# Mutating a nanobody against a Fagaceae MATH domain-containing protein

The target, a MATH domain-containing protein from Fagaceae: MIKEPPNRIMTWKIENFSKKDKVLYASQVYVVGELKWKILIYPNGFYNEAPKAISVFLDSVDCIAPDYKIFVDFKLRIRDQINNKHAEERAKHWFSASCNDWGFSQLLSRRDLEDASKGFLVDDTLIVEAEIMVMSTVK

The starting nanobody, numbered sequentially like the target: QVQLQESGGGLVQPGGSLRLSCAASGDISDIYGVGWYRQSPGKQRELVATISSGGRTFHVYSVKGRFTISRENAKNAWYLQMNSLKPEDTGVYYCHAISVDGPTSWGQGTQVTVSS

The predicted pose of the binder on its target:
């Protein structure tokens, strides 16, 4: 059954971004389509790629039953706070007990992040969004 | 806090196989992902492979097709299956855990020696 989820845009303001020294951070829990989600960010990338980049993933918080899958068509973006030229990618993924997160290892390069003219960091704040376009369960 | 213990190292001839294990205890619910690293004498510790809690894996080019990282869902354990071993794979292999919004943890290491 395909549903249009209410409150489908999850917005995460990450203040003091330059002081983030951990490998991985998670957002608060968001409820979309009666399911719980988090956004995951690797400020220096998922260890496997050069050049260094911001990695962003959508994570299903709810326990997914072994024989069930949740189809999600979604976007992940880092907002350009000056020129509205956001770094944005779209994915379709079957979230399941064996694969409960999905996203992009190089959503925004560190070079572009650190270029003040690109508008991604303003007042040391990064704005990350996840937008669910379509969500459906199979059973 | 998370504690990690590696096992499964040893001496093996070129072309042989070993399976390394990493067992976690303590605050294991905080672990999001695990990586295997290795350190040869006189060299820096280098990444070998990673696996996330969601099952996403990565293997560095030098081991791709020969090594496989995996996780047992019902256990607090991760594995590195190492096939077609070469002398240049010799080193101390470390398990490394990452957590969300938190510190990382290292194991004490297990020696792998590939020699005839």
């Amino acid at each position: 059954m395909i549903k249009e989820p209410p409150n489908r845009i999850m917005t995460w303001k990450i203040e003091n971004f330059s002081k983030k020294d951990k490998v991985l951070y998670a957002s608060q829990v968001y409820v979309v389509g009666e399911l719980k989600w988090k956004i995951l960010i690797y400020p220096n990338g998922f260890y496997n790629e050069a050049p260094k980049a911001i990695s962003v993933f959508l994570d299903s918080v709810d326990c997914i039953a072994p024989d069930y899958k949740i189809f999600v068509d979604f976007k992940l973006r880092i907002r350009d706070q000056i020129n509205n030229k956001h770094a944005e990618e779209r994915a379709k993924h079957w979230f399941s007990a064996s694969c409960n997160d999905w996203g992009f290892s190089q959503l925004l390069s560190r070079r572009d992040l650190e270029d003040a003219s690109k508008g991604f960091l303003v007042d040391d704040t990064l704005i990350v969004e996840a937008e669910i376009m379509v969500m459906s369960t199979v059973k | 806090q998370v504690q990690l213990q590696e096992s499964g190292g040893g001496l093996v001839q070129p072309g042989g196989s070993l399976r390394l294990s990493c067992a976690a205890s303590g605050d294991i619910s905080d672990i999001y992902g695990v990586g295997w690293y290795r350190q040869s004498p006189g060299k820096q510790r280098e990444l070998v492979a990673t696996i996330s809690s969601g099952g996403r894996t990565f293997h560095v080019y030098s081991v791709k097709g020969r090594f496989t990282i995996s996780r047992e869902n019902a256990k607090n354990a991760w594995y590195l299956q190492m096939n077609s071993l070469k002398p240049e794979d010799t080193g101390v292999y470390y398990c490394h855990a990452i957590s969300v919004d938190g510190p990382t943890s290292w194991g004490q290491g297990t020696q792998v020696t590939v020699s005839s």

All structures and mutation effects here come from computer predictions rather than measurements.

## S53T

Is binding to the target enhanced by S53T?

Prediction: No, it is essentially unaltered.

In the binder's CDR2 loop, S53 only grazes target N100, and threonine finds no consistent partner. The starting design remains the running best.

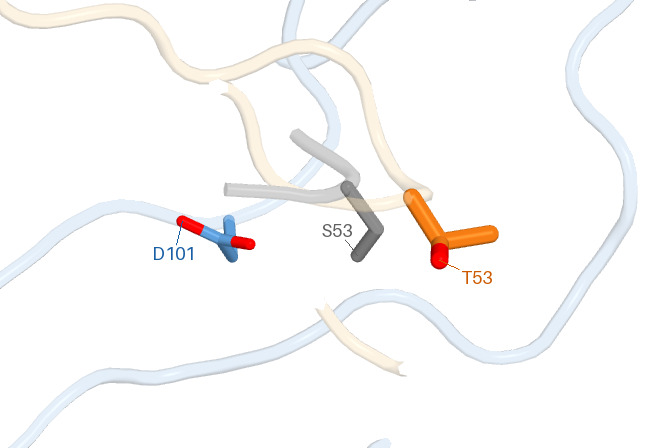
S53T near target D101, with the old side chain gray, the new one orange and the target blue. Dashes in these pictures mark polar contacts in a single prediction; the description keeps to bonds found in a majority of the models.

## F58W

Does the F58W variant bind less or more avidly than the running best?

Prediction: More avidly.

F58, in CDR2, rests against target N48, while tryptophan only brushes E49, so the benefit may come from shifts elsewhere. Binder Y32 trades its hydrogen bond to target D101 for one to K38, and binder R56 loses its salt bridge to D101. Binder G35 and S52 gain contacts with target Y47 and F46, respectively. F58W is kept.

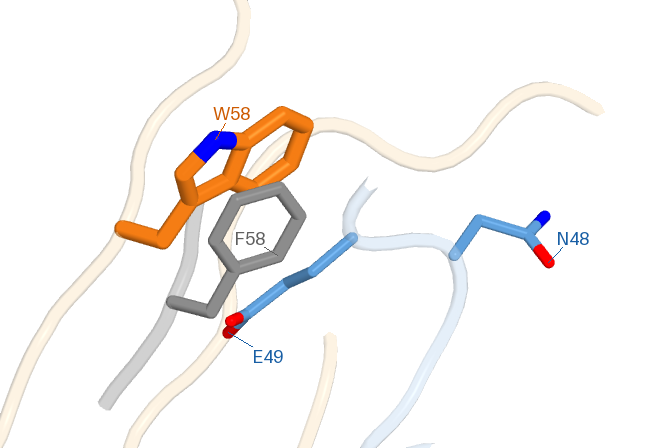
F58W beside target N48 and E49.

## R56Y and I98P

Are R56Y and I98P mutations I'd regret ordering, binding-wise?

Prediction: No, together they improve binding.

R56, in CDR2, has a salt bridge to target E49 and a hydrogen bond to S105. Tyrosine gives up the bridge but nestles against F46, F57 and W102, hydrogen bonding to both the side chain and backbone of S105. A ring with a polar tip plausibly suits this aromatic patch.

In CDR3, P98 retains isoleucine's contacts with target V23, L24 and Y47 but drops Y42 and F46. Neither mutation can be credited alone, and both are kept.

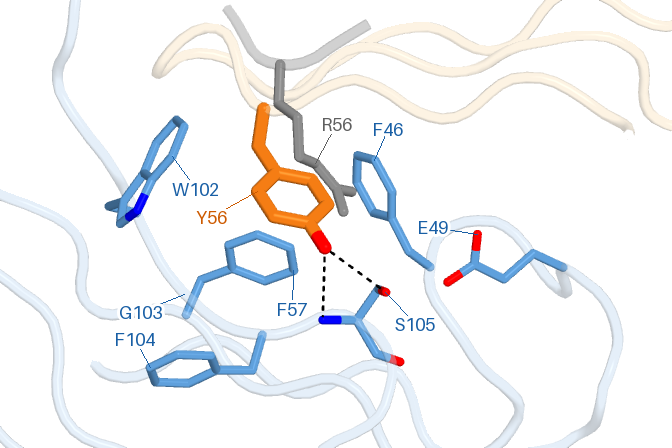
R56Y among target F46, E49, F57, W102 and S105.

## Y56F and D101T

Do Y56F and D101T enhance binding?

Prediction: No, they diminish it.

Phenylalanine preserves the aromatic packing but lacks the hydroxyl, and the hydrogen bonds to target S105 disappear. In CDR3, binder D101 pairs backbone to backbone with target L24 and leans on Y25, whereas threonine only skims K22. Either loss could be responsible, and both mutations are dropped.

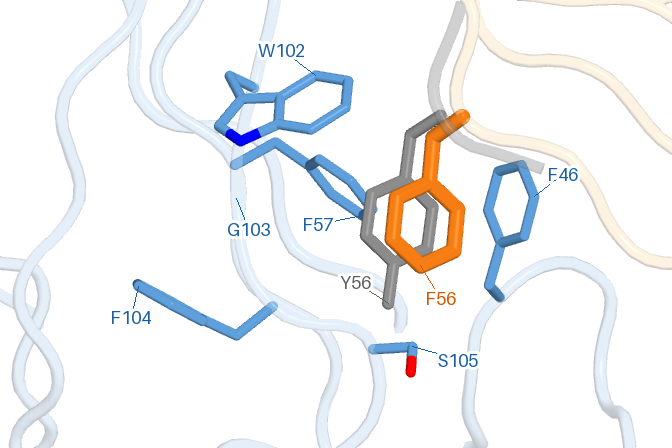
Y56F with target F46, F57, W102 and S105.

## S99L

Does the S99L variant bind less or more avidly than the running best?

Prediction: About equally avidly.

Serine and leucine alike make only glancing contact with target L24, so the extra hydrophobic bulk in CDR3 seems to go unused. Binder K75 gains hydrogen bonds to target A97 and N100 without a clear benefit. S99 stays.

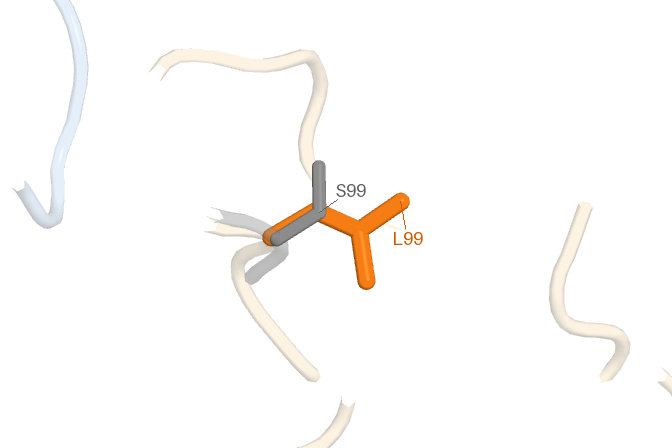
S99L, with no target residue close enough to draw.

## G33V and I51E

Would I regret ordering G33V with I51E?

Prediction: Not really; binding is about the same.

In CDR1, G33's backbone hydrogen bond to target Y47 gives way to valine packing against Y42 and F46. Binder V34 also loses its bond to Y47. Position 51, in CDR2, stays at the fringe of target F46 with either side chain. Gains and losses may cancel, and the running best stands.

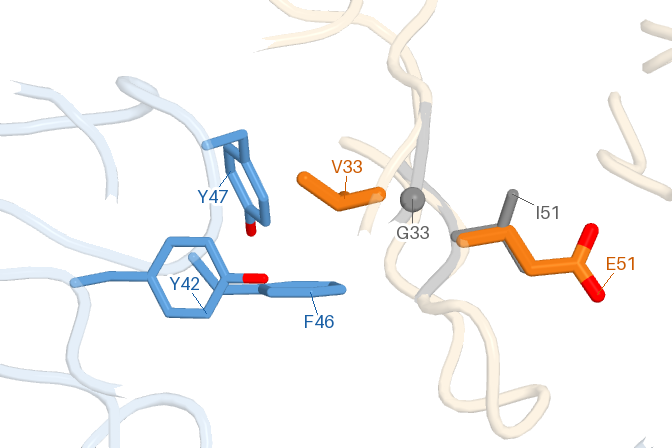
G33V and I51E with target Y42, F46 and Y47.

## G54S and D101Y

Is binding enhanced by G54S with D101Y?

Prediction: No, it is greatly diminished.

The backbone of G54, in CDR2, hydrogen bonds to target N100 and D101. Serine instead touches W102, and binder Y56 loses its packing on F57 and W102. Meanwhile, binder Y101 bonds to target K38 and abandons L24 and Y25. With both loops disturbed, the blame cannot be assigned. Neither mutation is kept.

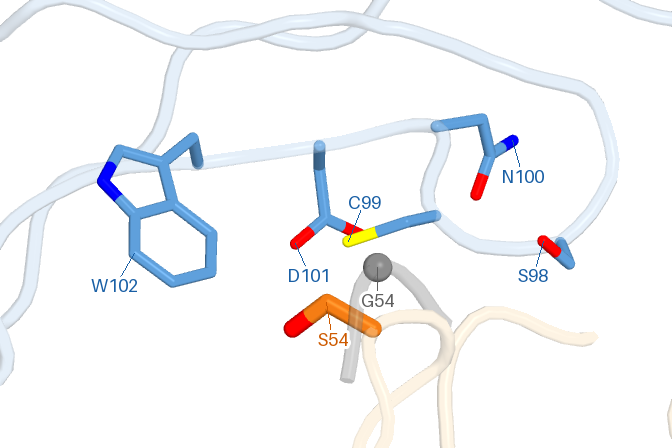
G54S near target N100, D101 and W102.

## V100Q

Does the V100Q variant bind less or more avidly than the running best?

Prediction: Far less avidly.

V100, in CDR3, lies against target L24, Y25 and A26. With glutamine, the binder has no reliable modelled position, so new contacts cannot be read. A longer, polar side chain probably fits this hydrophobic patch poorly. V100 stays.

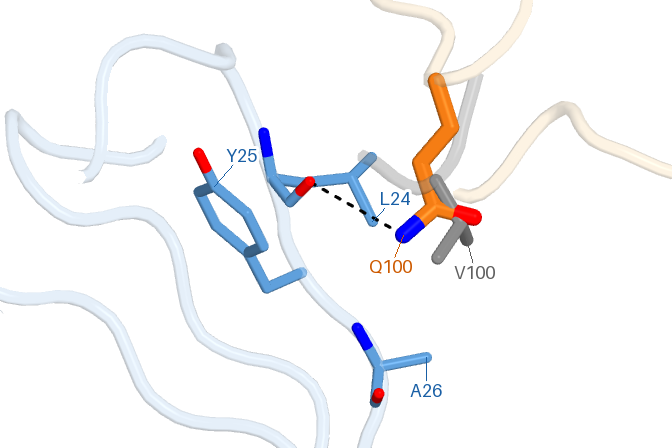
V100Q with target L24, Y25 and A26.

## D101S

Is D101S a mutation I'd regret ordering?

Prediction: Probably; binding gets worse.

Binder D101's backbone pairing with target L24 and its packing on Y25 vanish, and serine makes no lasting contact. Threonine and tyrosine lost the same contacts, which suggests that aspartate helps position CDR3. The aspartate stays.

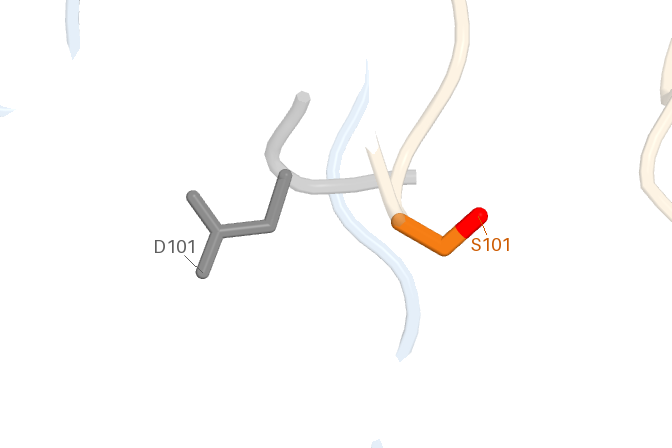
D101S, with the old binder overlaid on the new pose and no target residue close enough to draw.

## G54S and P98R

Do G54S and P98R enhance binding?

Prediction: No, they sharply diminish it.

The running best uses G54 to bond to target N100 and D101, and P98 to cover V23, L24 and Y47. The variant cannot be placed with confidence. Serine might constrain a turn that needs glycine, or arginine might suit the hydrophobic surface badly. Both are discarded.

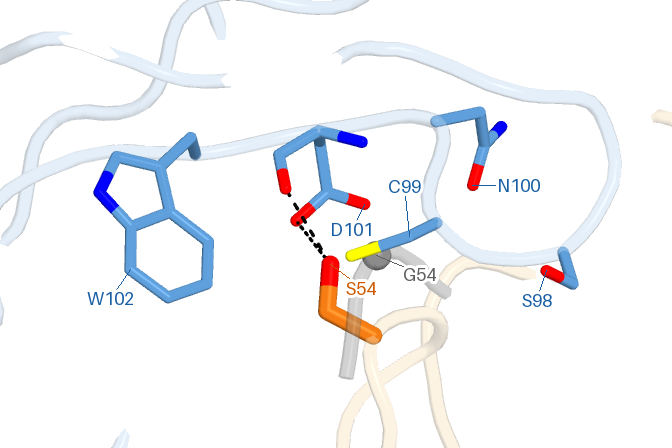
G54S beside target C99, N100, D101 and W102.

## T50N

Does the T50N variant bind less or more avidly than the running best?

Prediction: More avidly.

T50, at the start of CDR2, sits against target F46 and Y47. Asparagine still touches F46 and adds a hydrogen bond to its backbone, a likely source of the gain. Binder W58 settles onto F46 and Y47, although binder G33 and V34 lose their bonds to Y47. T50N joins the running best.

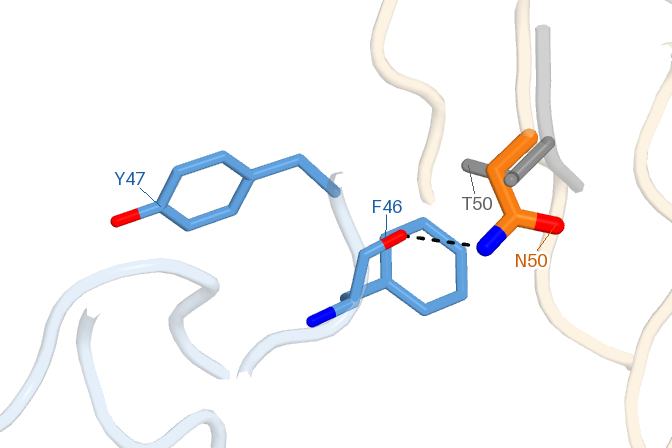
T50N with target F46 and Y47.

## Y56V and V100L

Would I regret ordering Y56V with V100L?

Prediction: Probably; binding gets much worse.

Valine at 56 still reaches target F57 and W102 but loses F46, G103 and the hydrogen bonds to S105. Leucine at 100 retains target L24, Y25 and A26 and adds a backbone bond to K22, yet binder D101 comes away from L24 and Y25. The shrunken side chain or the displaced CDR3 could each be costly. Neither mutation is kept.

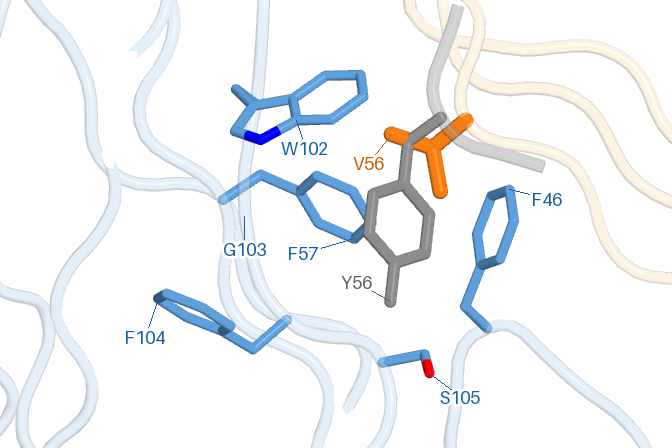
Y56V with target F46, F57, W102 and S105.

## N50F and P98Y

Is binding enhanced by N50F with P98Y?

Prediction: No, it is greatly diminished.

F50 packs against target Y42 and F46 but cannot make asparagine's hydrogen bond. Y98 keeps proline's contact with target V23 and swaps L24 for Y42. Binder E46 also ends up near target E49, where like charges may repel. The added rings may force a poorer fit, and both are dropped.

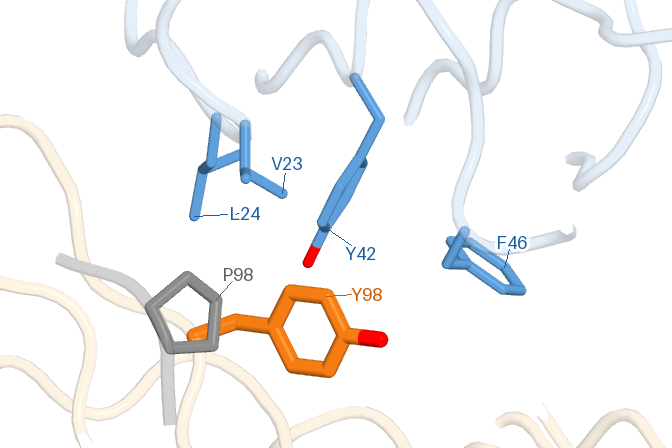
P98Y among target V23, L24, Y42 and F46.

## P98R and G102V

Does the variant with P98R and G102V bind less or more avidly than the running best?

Prediction: Far less avidly.

Proline sits against target V23 and L24, which arginine hardly reaches. Further along CDR3, G102's faint contact with target K22 is lost with valine. Both designs containing P98R fare badly, which casts suspicion on it, though it is never tested alone. The running best stands.

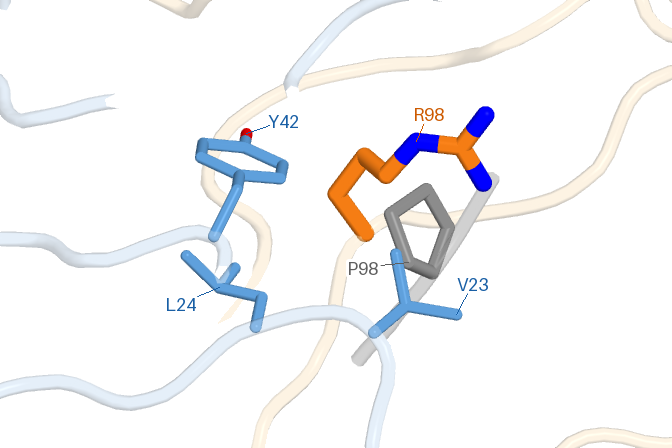
P98R near target V23, L24 and Y42.

## N50L

Is N50L a mutation I'd regret ordering?

Prediction: Probably; binding gets much worse.

Leucine, similar in size to asparagine, touches target F46 and Y47 but loses the hydrogen bond to F46's backbone. Binder Y56 also loses contact with target F57, G103 and the S105 backbone. Together with the threonine result, this suggests that the amide matters more than hydrophobic packing. N50 stays.

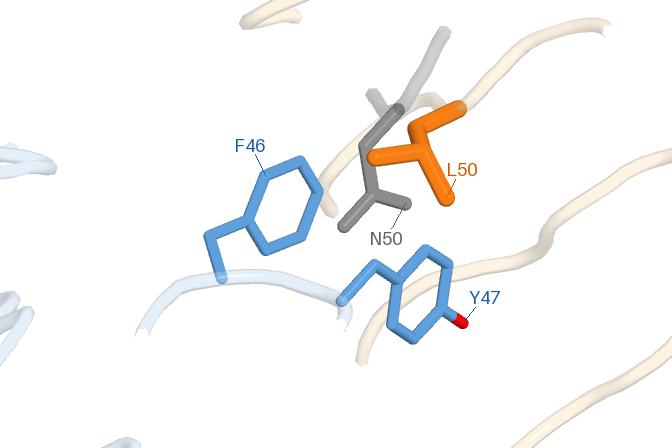
N50L with target F46 and Y47.

## S53R and T104D

Do S53R and T104D enhance binding?

Prediction: Yes, they enhance it.

By now binder S53 hydrogen bonds to target N100 and D101. Arginine instead lies along C99, N100 and D101 and forms a salt bridge with D59, a natural match for this acidic patch. At the end of CDR3, T104 grazes target V23, and aspartate grazes both V23 and K22. Binder S99 gains a backbone bond to K22. The salt bridge is an appealing explanation, but the mutations are not separated. Both are kept.

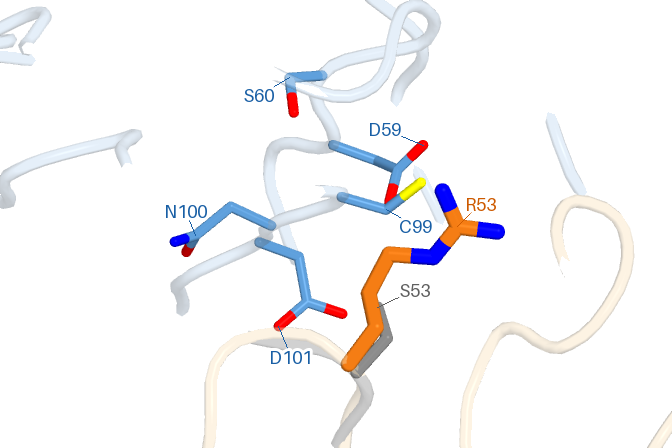
S53R with target D59, C99, N100 and D101.

## What this target wants

The overall best design carries T50N, S53R, R56Y, F58W, I98P and T104D. Its modelled interface is confident, and it is predicted to bind far better than the start.

Final sequence: QVQLQESGGGLVQPGGSLRLSCAASGDISDIYGVGWYRQSPGKQRELVANISRGGYTWHVYSVKGRFTISRENAKNAWYLQMNSLKPEDTGVYYCHAPSVDGPDSWGQGTQVTVSS

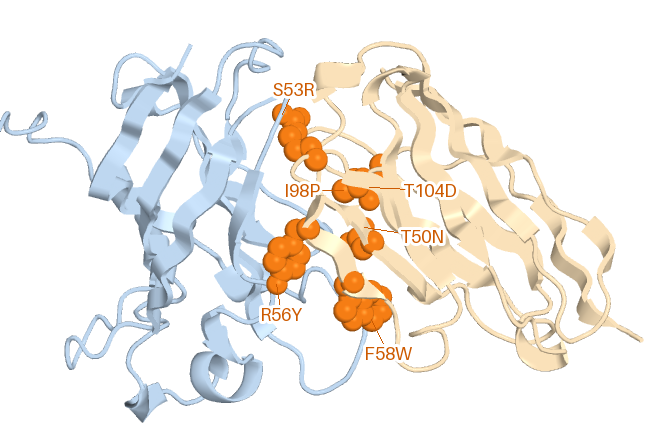
The final complex, with the target pale blue, the binder pale orange and mutated side chains as orange spheres.

In CDR2, the predictions favor an amide at 50 to bond with the backbone of target F46, and tryptophan at 58 along target F46 to E49. They favor tyrosine at 56, with its ring against target F46, F57 and W102 and its hydroxyl at S105. The best design also has arginine at 53 facing target D59 and glycine at 54 beside target D101.

In CDR3, the predictions favor compact, nonpolar P98 and V100 against target V23 to A26. Binder D101 is worth retaining, although it is not among the final design's main contacts. In CDR1, Y32 rests on target L24, L40 and D59 and bonds to K38.

The predictions argue against leucine at 50, glutamine at 100 and serine at 101. On the weaker evidence of paired mutations, they also disfavor phenylalanine at 50, serine at 54, removing the hydroxyl or ring at 56, and large side chains at 98.